User: What is the target, and where does the binder sit on it?

Reply: It is USCGTAYLOR_01621, a UPF0125 protein from Gammaproteobacteria, or possibly one domain of it. The site spans several strands, their neighbouring loops and a basic C-terminal helix. All structures and binding effects here are computed, and none is an experimental measurement.

User: The target sequence is MEPGGNASVAIRVAYSTREEQVIIELSVPHGTTIQEAIQRSGILNRYPDIDLRRQGVGVFGQARALDYCPRTGDRIEIYRPLVLDPKEARRKRKKSI

The starting 90-residue minibinder is GDDSIYIVFVNALPEDGDATMSVLERDDDDELILHTFKFRIKDGKIKILEARAEKLNKNGEVVKPETFDVNKKENVSFAELLIKAYLAQQ

The two are predicted to dock like this:
């Protein structure tokens, strides 16, 4: 079978909990959004506590809106907020960066 | 901008053993720094084995990587704080 063009994109959806890390590979139609890709992956059924409106999502460490359309090779990441004071935490950071 | 620290990745945490944690800083200027920490848990104590920081561009590409000497206390306190905060939230 010959690919006829960019009709689908091959992506990954990644989520980590304290117990496990999950990476789900899937193909979605071109034009599929991050939100749709996450829904199609089945990861929300596996982790029903995920709330995409509260949690951020991104690609390779870059935050993206839920209507962003991923490209082949992208790894969609569902972020978990770390509850702490970011300014206090940064006082302990090495300043070389 | 959103001034936040996010957990991007943590592998499964053993009671004792080695783990990896990655966190993303995004400050009010949308500067992005991805930190990766390798650490060991033994008897409730955390030892940082590796600490790396990577400044990211808008495409998620690394533009300024740095690896820290983990034998220096000043280089590991940030990692220890973040790991302890994560563990306390479990």
């Amino acid at each position: 079978m010959e690919p006829g063009g960019n009709a689908s994109v091959a992506i990954r959806v990644a989520y980590s909990t304290r117990e496990e890390q999950v990476i789900i590979e899937l193909s979605v139609p071109h034009g599929t959004t991050i939100q749709e890709a996450i829904q199609r992956s089945g990861i929300l059924n596996r982790y029903p506590d995920i709330d995409l409106r509260r949690q951020g999502v991104g690609v390779f460490g870059q935050a993206r809106a839920l209507d962003y359309c991923p490209r082949t090779g992208d790894r969609i990441e569902i972020y978990r907020p770390l509850v702490l004071d970011p300014k206090e935490a940064r006082r302990k950071r090495k300043k070389s960066i | 901008g959103d001034d936040s620290i996010y957990i991007v990745f943590v592998n499964a945490l053993p009671e004792d053993g080695d783990a990896t944690m990655s966190v993303l800083e995004r400050d009010d200027d949308d500067e992005l720094i991805l930190h990766t920490f390798k650490f060991r848990i033994k008897d409730g104590k955390i030892k940082i084995l590796e600490a790396r920081a990577e400044k990211l561009n808008k495409n998620g590409e690394v533009v300024k990587p740095e690896t820290f000497d983990v034998n220096k206390k000043e280089n590991v306190s940030f990692a220890e704080l973040l790991i302890k905060a994560y563990l306390a939230q479990q």

What does L13Q/N57K/L81M do?

Reply: Predicted affinity is lower. In the parent sequence, binder Leu81 rests against Ala89 and Lys92 of the target helix, while loop residues Leu13 and Asn57 make no lasting contact. The variant cannot be placed reliably, and no single mutation can be blamed.

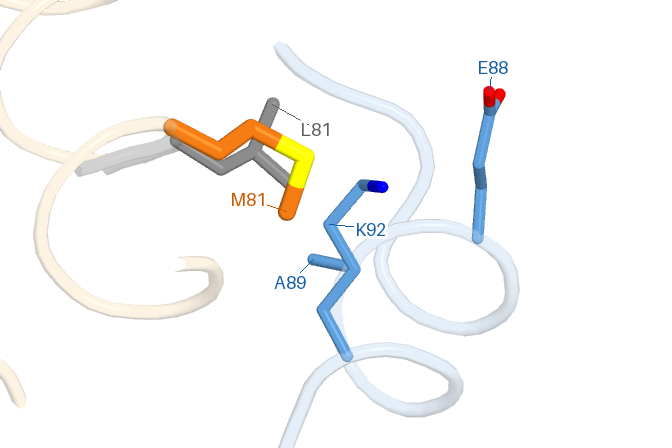
L81M overlaid on the parent's pose near target Glu88, Ala89 and Lys92, with the old side chain gray, the new one orange and target residues blue. Only one of the repeated predictions is pictured each time, with dashes for its possible hydrogen bonds; the text counts only contacts that most of the models share.

User: What about V10L?

Reply: It leaves predicted affinity about the same. This loop residue keeps its backbone hydrogen bond to target Ser16 and adds one to Gln21, while binder Phe9 reaches target Arg75. Backbone bonding suits either side chain, and the additions bring no clear benefit. Val10 stays.

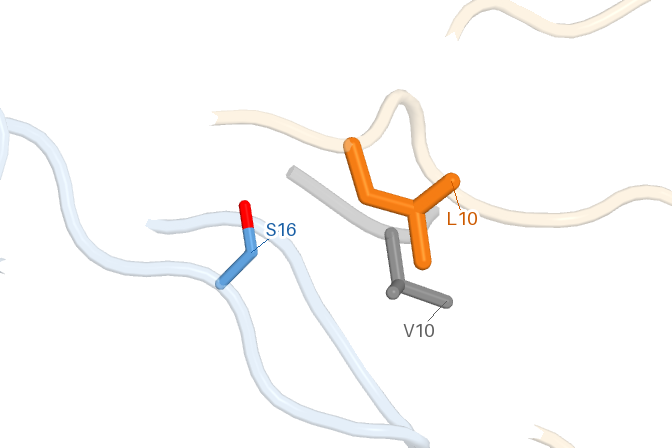
V10L beside target Ser16.

User: And E66R?

Reply: Predicted affinity is lower. Binder Glu66, on the fifth strand, hydrogen-bonds to target Ser96. With arginine the model finds no dependable arrangement, so contacts cannot tell us why.

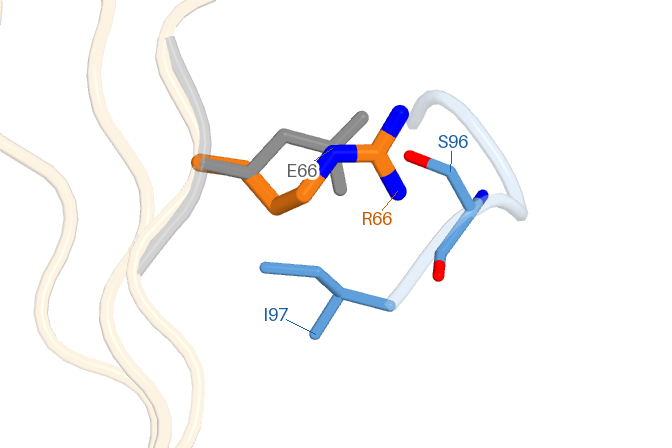
E66R overlaid on the parent's pose, with target Ser96 and Ile97.

User: How does K64L fare?

Reply: There is little change in predicted affinity. Lys64, on the same strand, only grazes target Ile97, and leucine makes no stable contact. A salt bridge from binder Asp3 to target Arg90 also disappears at no evident cost. The parent sequence stands.

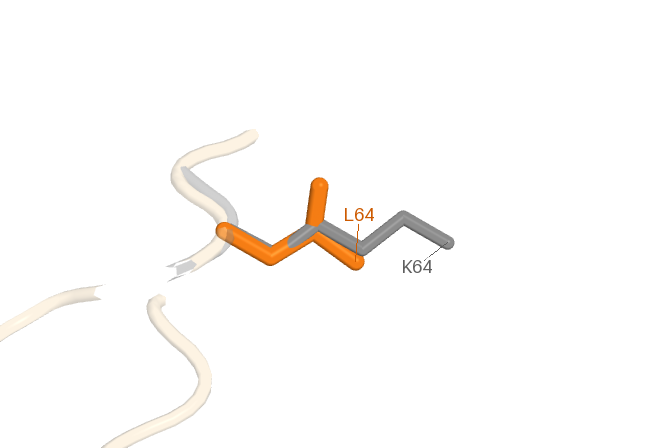
K64L, with the old binder overlaid on the new pose.

User: What happens with I7Q?

Reply: Predicted affinity is higher, and this becomes the parent sequence. Ile7, on the first strand, pairs its backbone with target Arg80 and leans on target Leu82. Gln7 instead hydrogen-bonds to the backbone of target Arg54 and Gly56 and lies against Gln55 and Tyr79. Its amide can satisfy backbone groups that isoleucine's side chain cannot.

The pose also shifts. Binder Tyr6 takes over from Ile5 in pairing with target Leu82, and meets target Leu84 and Ala89, while Tyr6 and Val8 leave target Tyr79. The gain may reflect this whole rearrangement.

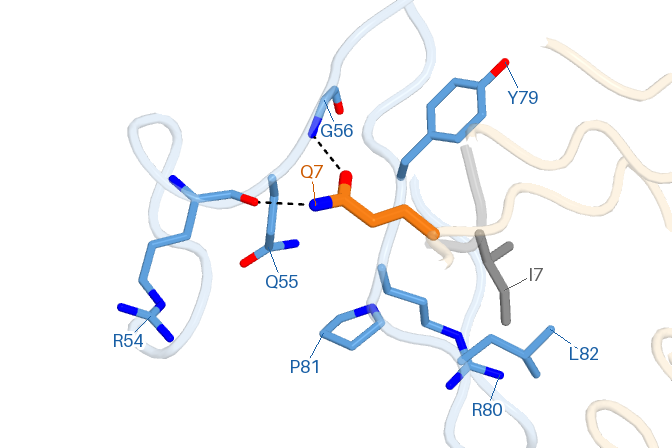
I7Q, with the old binder overlaid on the new pose, among target Arg54, Gln55, Gly56 and Tyr79 to Leu82.

User: What does E66Q do?

Reply: Predicted affinity holds level. In the shifted pose binder Glu66 has no persistent partner, and glutamine merely brushes target Ser96 and Ile97. Binder Gln90 loses contact with target Arg18. The negative charge seems dispensable, though Glu66 is retained.

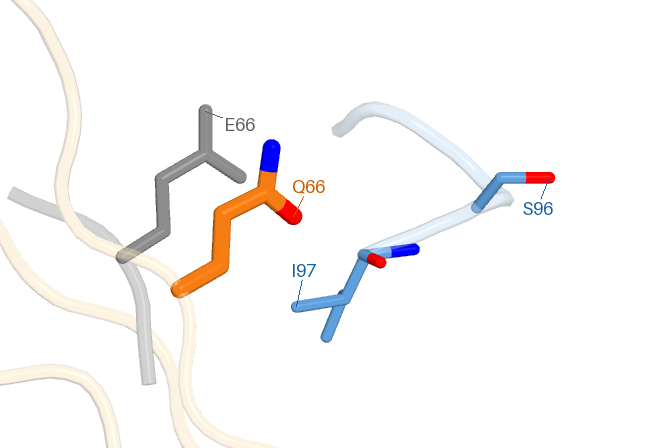
E66Q near target Ser96 and Ile97.

User: And F78Y/L81H/L82Q?

Reply: Predicted affinity is much lower, and the variant has no reliable pose. All three lie on the binder's helix. In the parent sequence, Phe78 meets target Ala89, Lys92 and Arg93; Leu81 meets target Leu84, Glu88, Ala89 and Lys92; and binder Leu82 meets target Leu82 and Leu84. Making this face more polar probably spoils its fit to the leucines and the hydrocarbon stems of the charged residues, though the individual effects are inseparable.

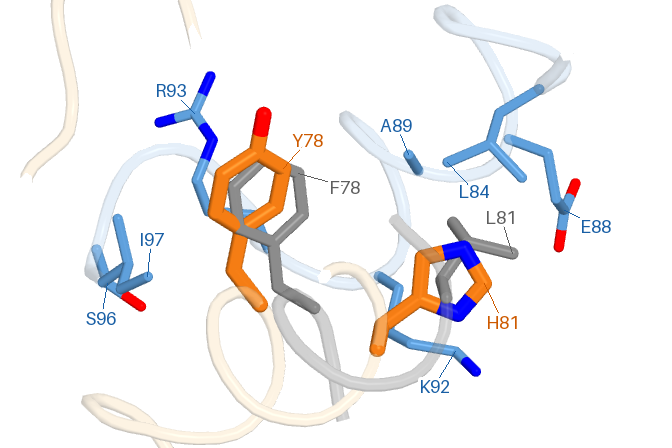
L81H and F78Y with target Leu84, Glu88, Ala89, Lys92 and Arg93.

User: What about G60Y?

Reply: This variant's predicted affinity is much higher, making it the parent sequence. Binder Gly60, in a loop, has no regular contact, whereas tyrosine lies across target Ala63, Arg64 and Ala65. Binder Leu34 also reaches target Ala63, although Val10 loses its bond to target Ser16. The broad ring probably helps by covering small alanines and an arginine that glycine leaves unused.

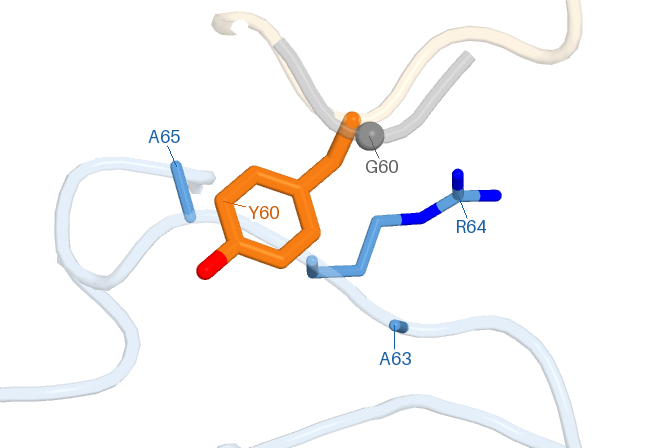
G60Y against target Ala63, Arg64 and Ala65.

User: How does A12M compare?

Reply: Predicted affinity is essentially unchanged, so it is not kept. At this loop position both alanine and methionine only skim target Gln21. New contacts from binder Ala53 to target Ile97 and binder Ala85 to target Leu82 make no clear difference.

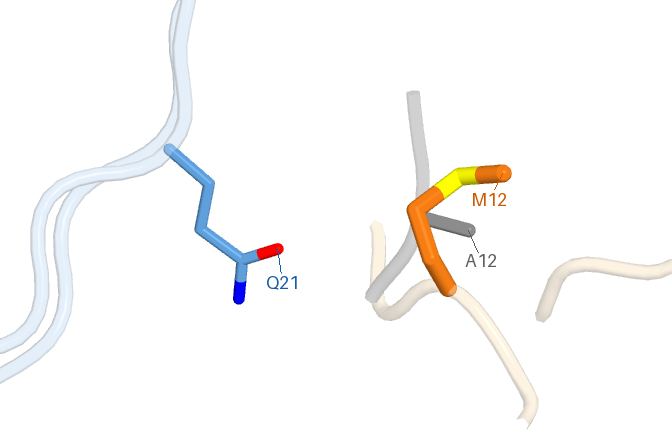
A12M beside target Gln21.

User: And K64F?

Reply: Predicted affinity stays similar. Binder Lys64 now rests on target Ile97, and phenylalanine gives up that contact, suggesting it contributes little. Lysine remains.

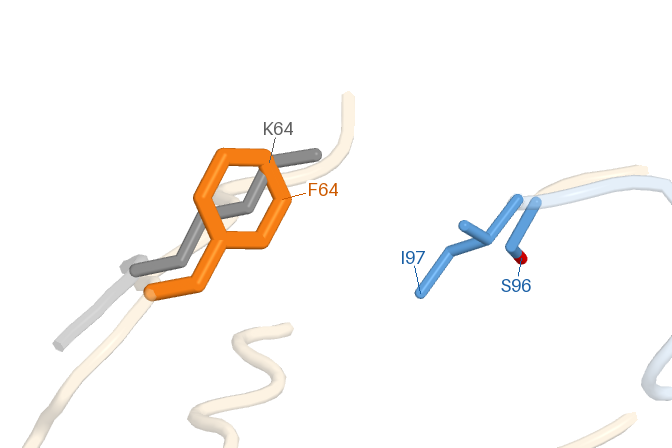
K64F near target Ser96 and Ile97.

User: What does Y6I do?

Reply: It lowers predicted affinity. Isoleucine preserves the backbone pairing with target Leu82 and the contact with Leu84, and nestles against Leu82, but loses target Ala89. Elsewhere, binder Gln7 and Ala85 gain contacts with target Arg80 and Leu82 respectively, and binder Gln89 loses its bond to the backbone of target Pro81. Tyrosine's longer reach toward the target helix may be what matters, and it stays.

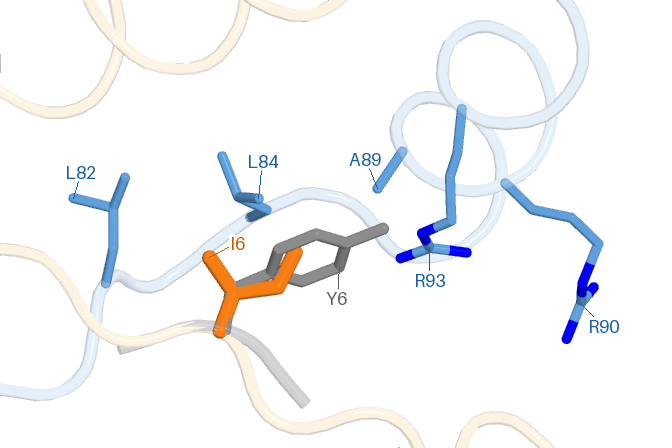
Y6I with target Leu82, Leu84, Ala89, Arg90 and Arg93.

User: What about F9Y?

Reply: Predicted affinity hardly moves. Either ring on the first strand sits against target Ala14, Glu77 and Tyr79. Tyrosine adds a hydrogen bond to target Gln21, while binder Gln89 loses its bond to target Pro81. The shared ring seems sufficient, and Phe9 is retained.

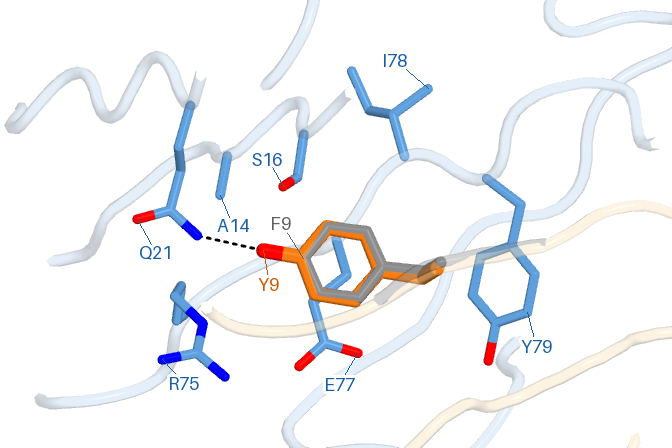
F9Y among target Ala14, Ser16, Gln21, Glu77 and Tyr79.

User: And E66K?

Reply: The result is comparable predicted affinity, so the parent sequence stands. Binder Glu66 hydrogen-bonds to target Ser96 in this parent, while lysine only grazes Ser96 and Ile97. Neither the bond nor the charge appears essential, so positive charge alone is a poor explanation for E66R, which sits on an earlier parent.

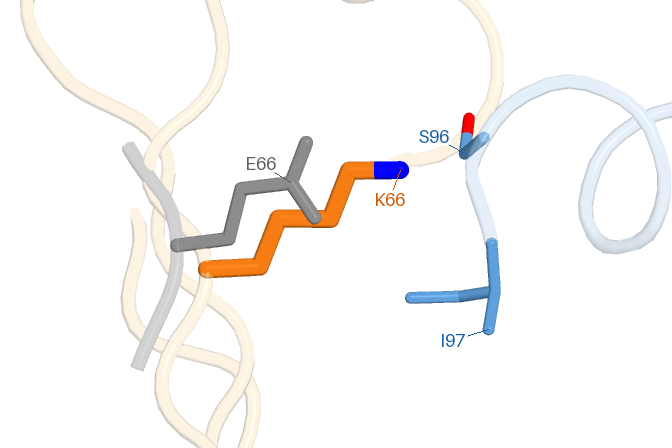
E66K near target Ser96 and Ile97.

User: What happens with G1S/N11L/A12F?

Reply: Predicted affinity is higher, and all three mutations carry forward. Position 1 stays clear of the target. Loop residues Asn11 and Ala12 make only glancing contacts, but Leu11 settles against target Gln21 and Arg75, and Phe12 meets target Ile23 and bonds to Gln21 through its backbone. Binder Val10 regains target Ser16, Leu34 reaches target Tyr79 and Glu66 reaches target Ile97, while Gln89 loses its bond to target Pro81.

Better nonpolar coverage by the loop is a plausible cause, but no mutation is isolated, and A12M suggests that simply enlarging position 12 is not enough.

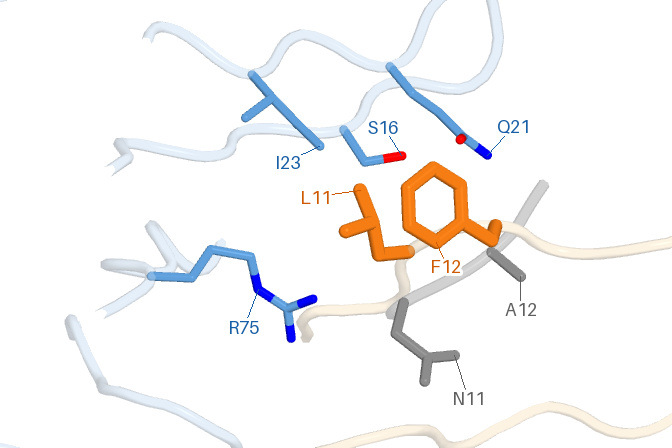
N11L and A12F with target Ser16, Gln21, Ile23 and Arg75.

User: How does S22N fare?

Reply: No clear change in predicted affinity follows. Both small polar residues touch target Tyr79 from the second strand. Binder Leu11 and Phe12 lose their contacts with target Gln21, which suggests those are not individually decisive. Ser22 stays.

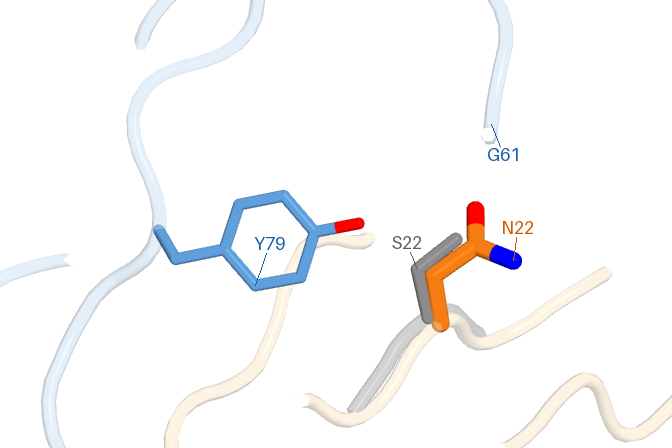
S22N beside target Gly61 and Tyr79.

User: What about L81Y?

Reply: Predicted affinity is about equal, and leucine is kept. Tyrosine preserves the helix contacts with target Glu88, Ala89 and Lys92, adds Leu84 and hydrogen-bonds to the backbone of Asp85. Binder Leu82 meanwhile loses target Leu84, so the gains may be offset. The position evidently has room for a ring.

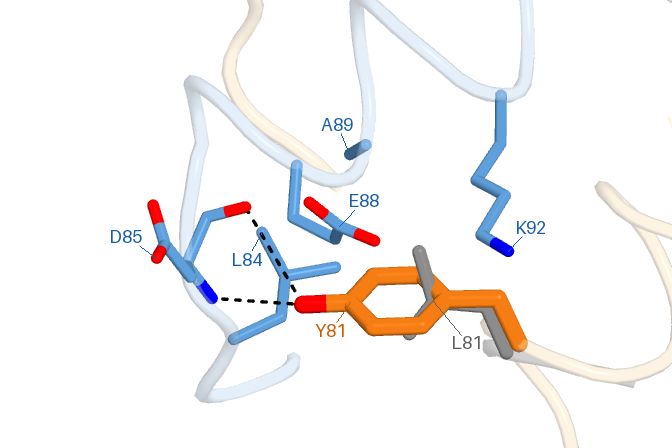
L81Y with target Leu84, Asp85, Glu88, Ala89 and Lys92.

User: And L13P?

Reply: It makes little difference to predicted affinity and is not adopted. Binder Leu13 skims target Gln21, while proline has no lasting contact. Binder Tyr86 gains a hydrogen bond to target Ser16 and Gln89 meets target Leu82, without evident benefit.

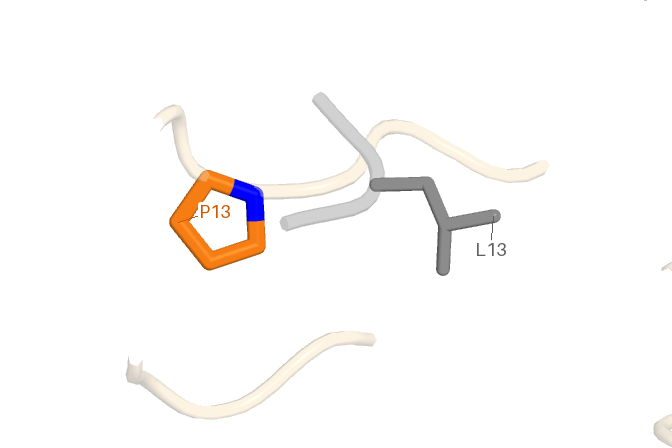
L13P, with the old binder overlaid on the new pose.

User: Which design is best overall?

Reply: The one carrying G1S/I7Q/N11L/A12F/G60Y, which has much higher predicted affinity than the start and a confidently modelled interface.

Its sequence is SDDSIYQVFVLFLPEDGDATMSVLERDDDDELILHTFKFRIKDGKIKILEARAEKLNKNYEVVKPETFDVNKKENVSFAELLIKAYLAQQ

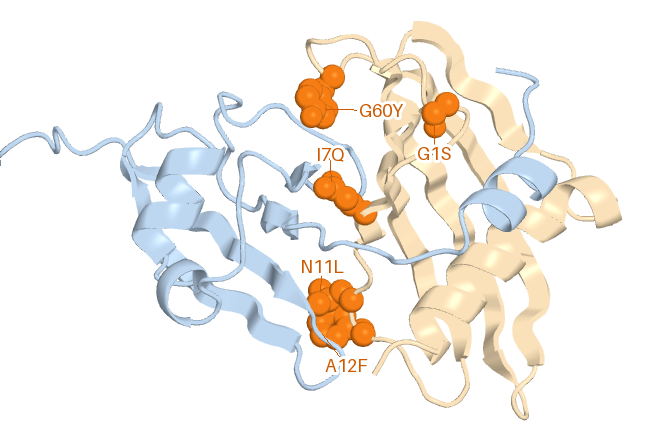
The final complex, with the target pale blue, the binder pale orange and side chains that differ from the start as orange spheres.

User: What does this target want from a binder?

Reply: The predictions favor a first strand that pairs with target Arg80 and Leu82. On it, they favor tyrosine at binder position 6 reaching target Leu84 and Ala89, glutamine at 7 bonding to the backbone of target Arg54 and Gly56, and an aromatic ring at 9 by target Tyr79. They strongly favor tyrosine at 60 over target Ala63 to Ala65. Leu11 and Phe12 near target Arg75 and Ile23 are favored as part of a group with Ser1.

Binder positions 78, 81 and 82 are best kept largely hydrophobic against the target helix and the leucines before it, although 81 accepts tyrosine. The predictions argue against making that face polar all at once, isoleucine at 6, arginine at 66 and the L13Q/N57K/L81M combination. The other changes tried at 64 and 66, and extra hydrogen bonds from 9, 10 or 81, offer no clear predicted gain.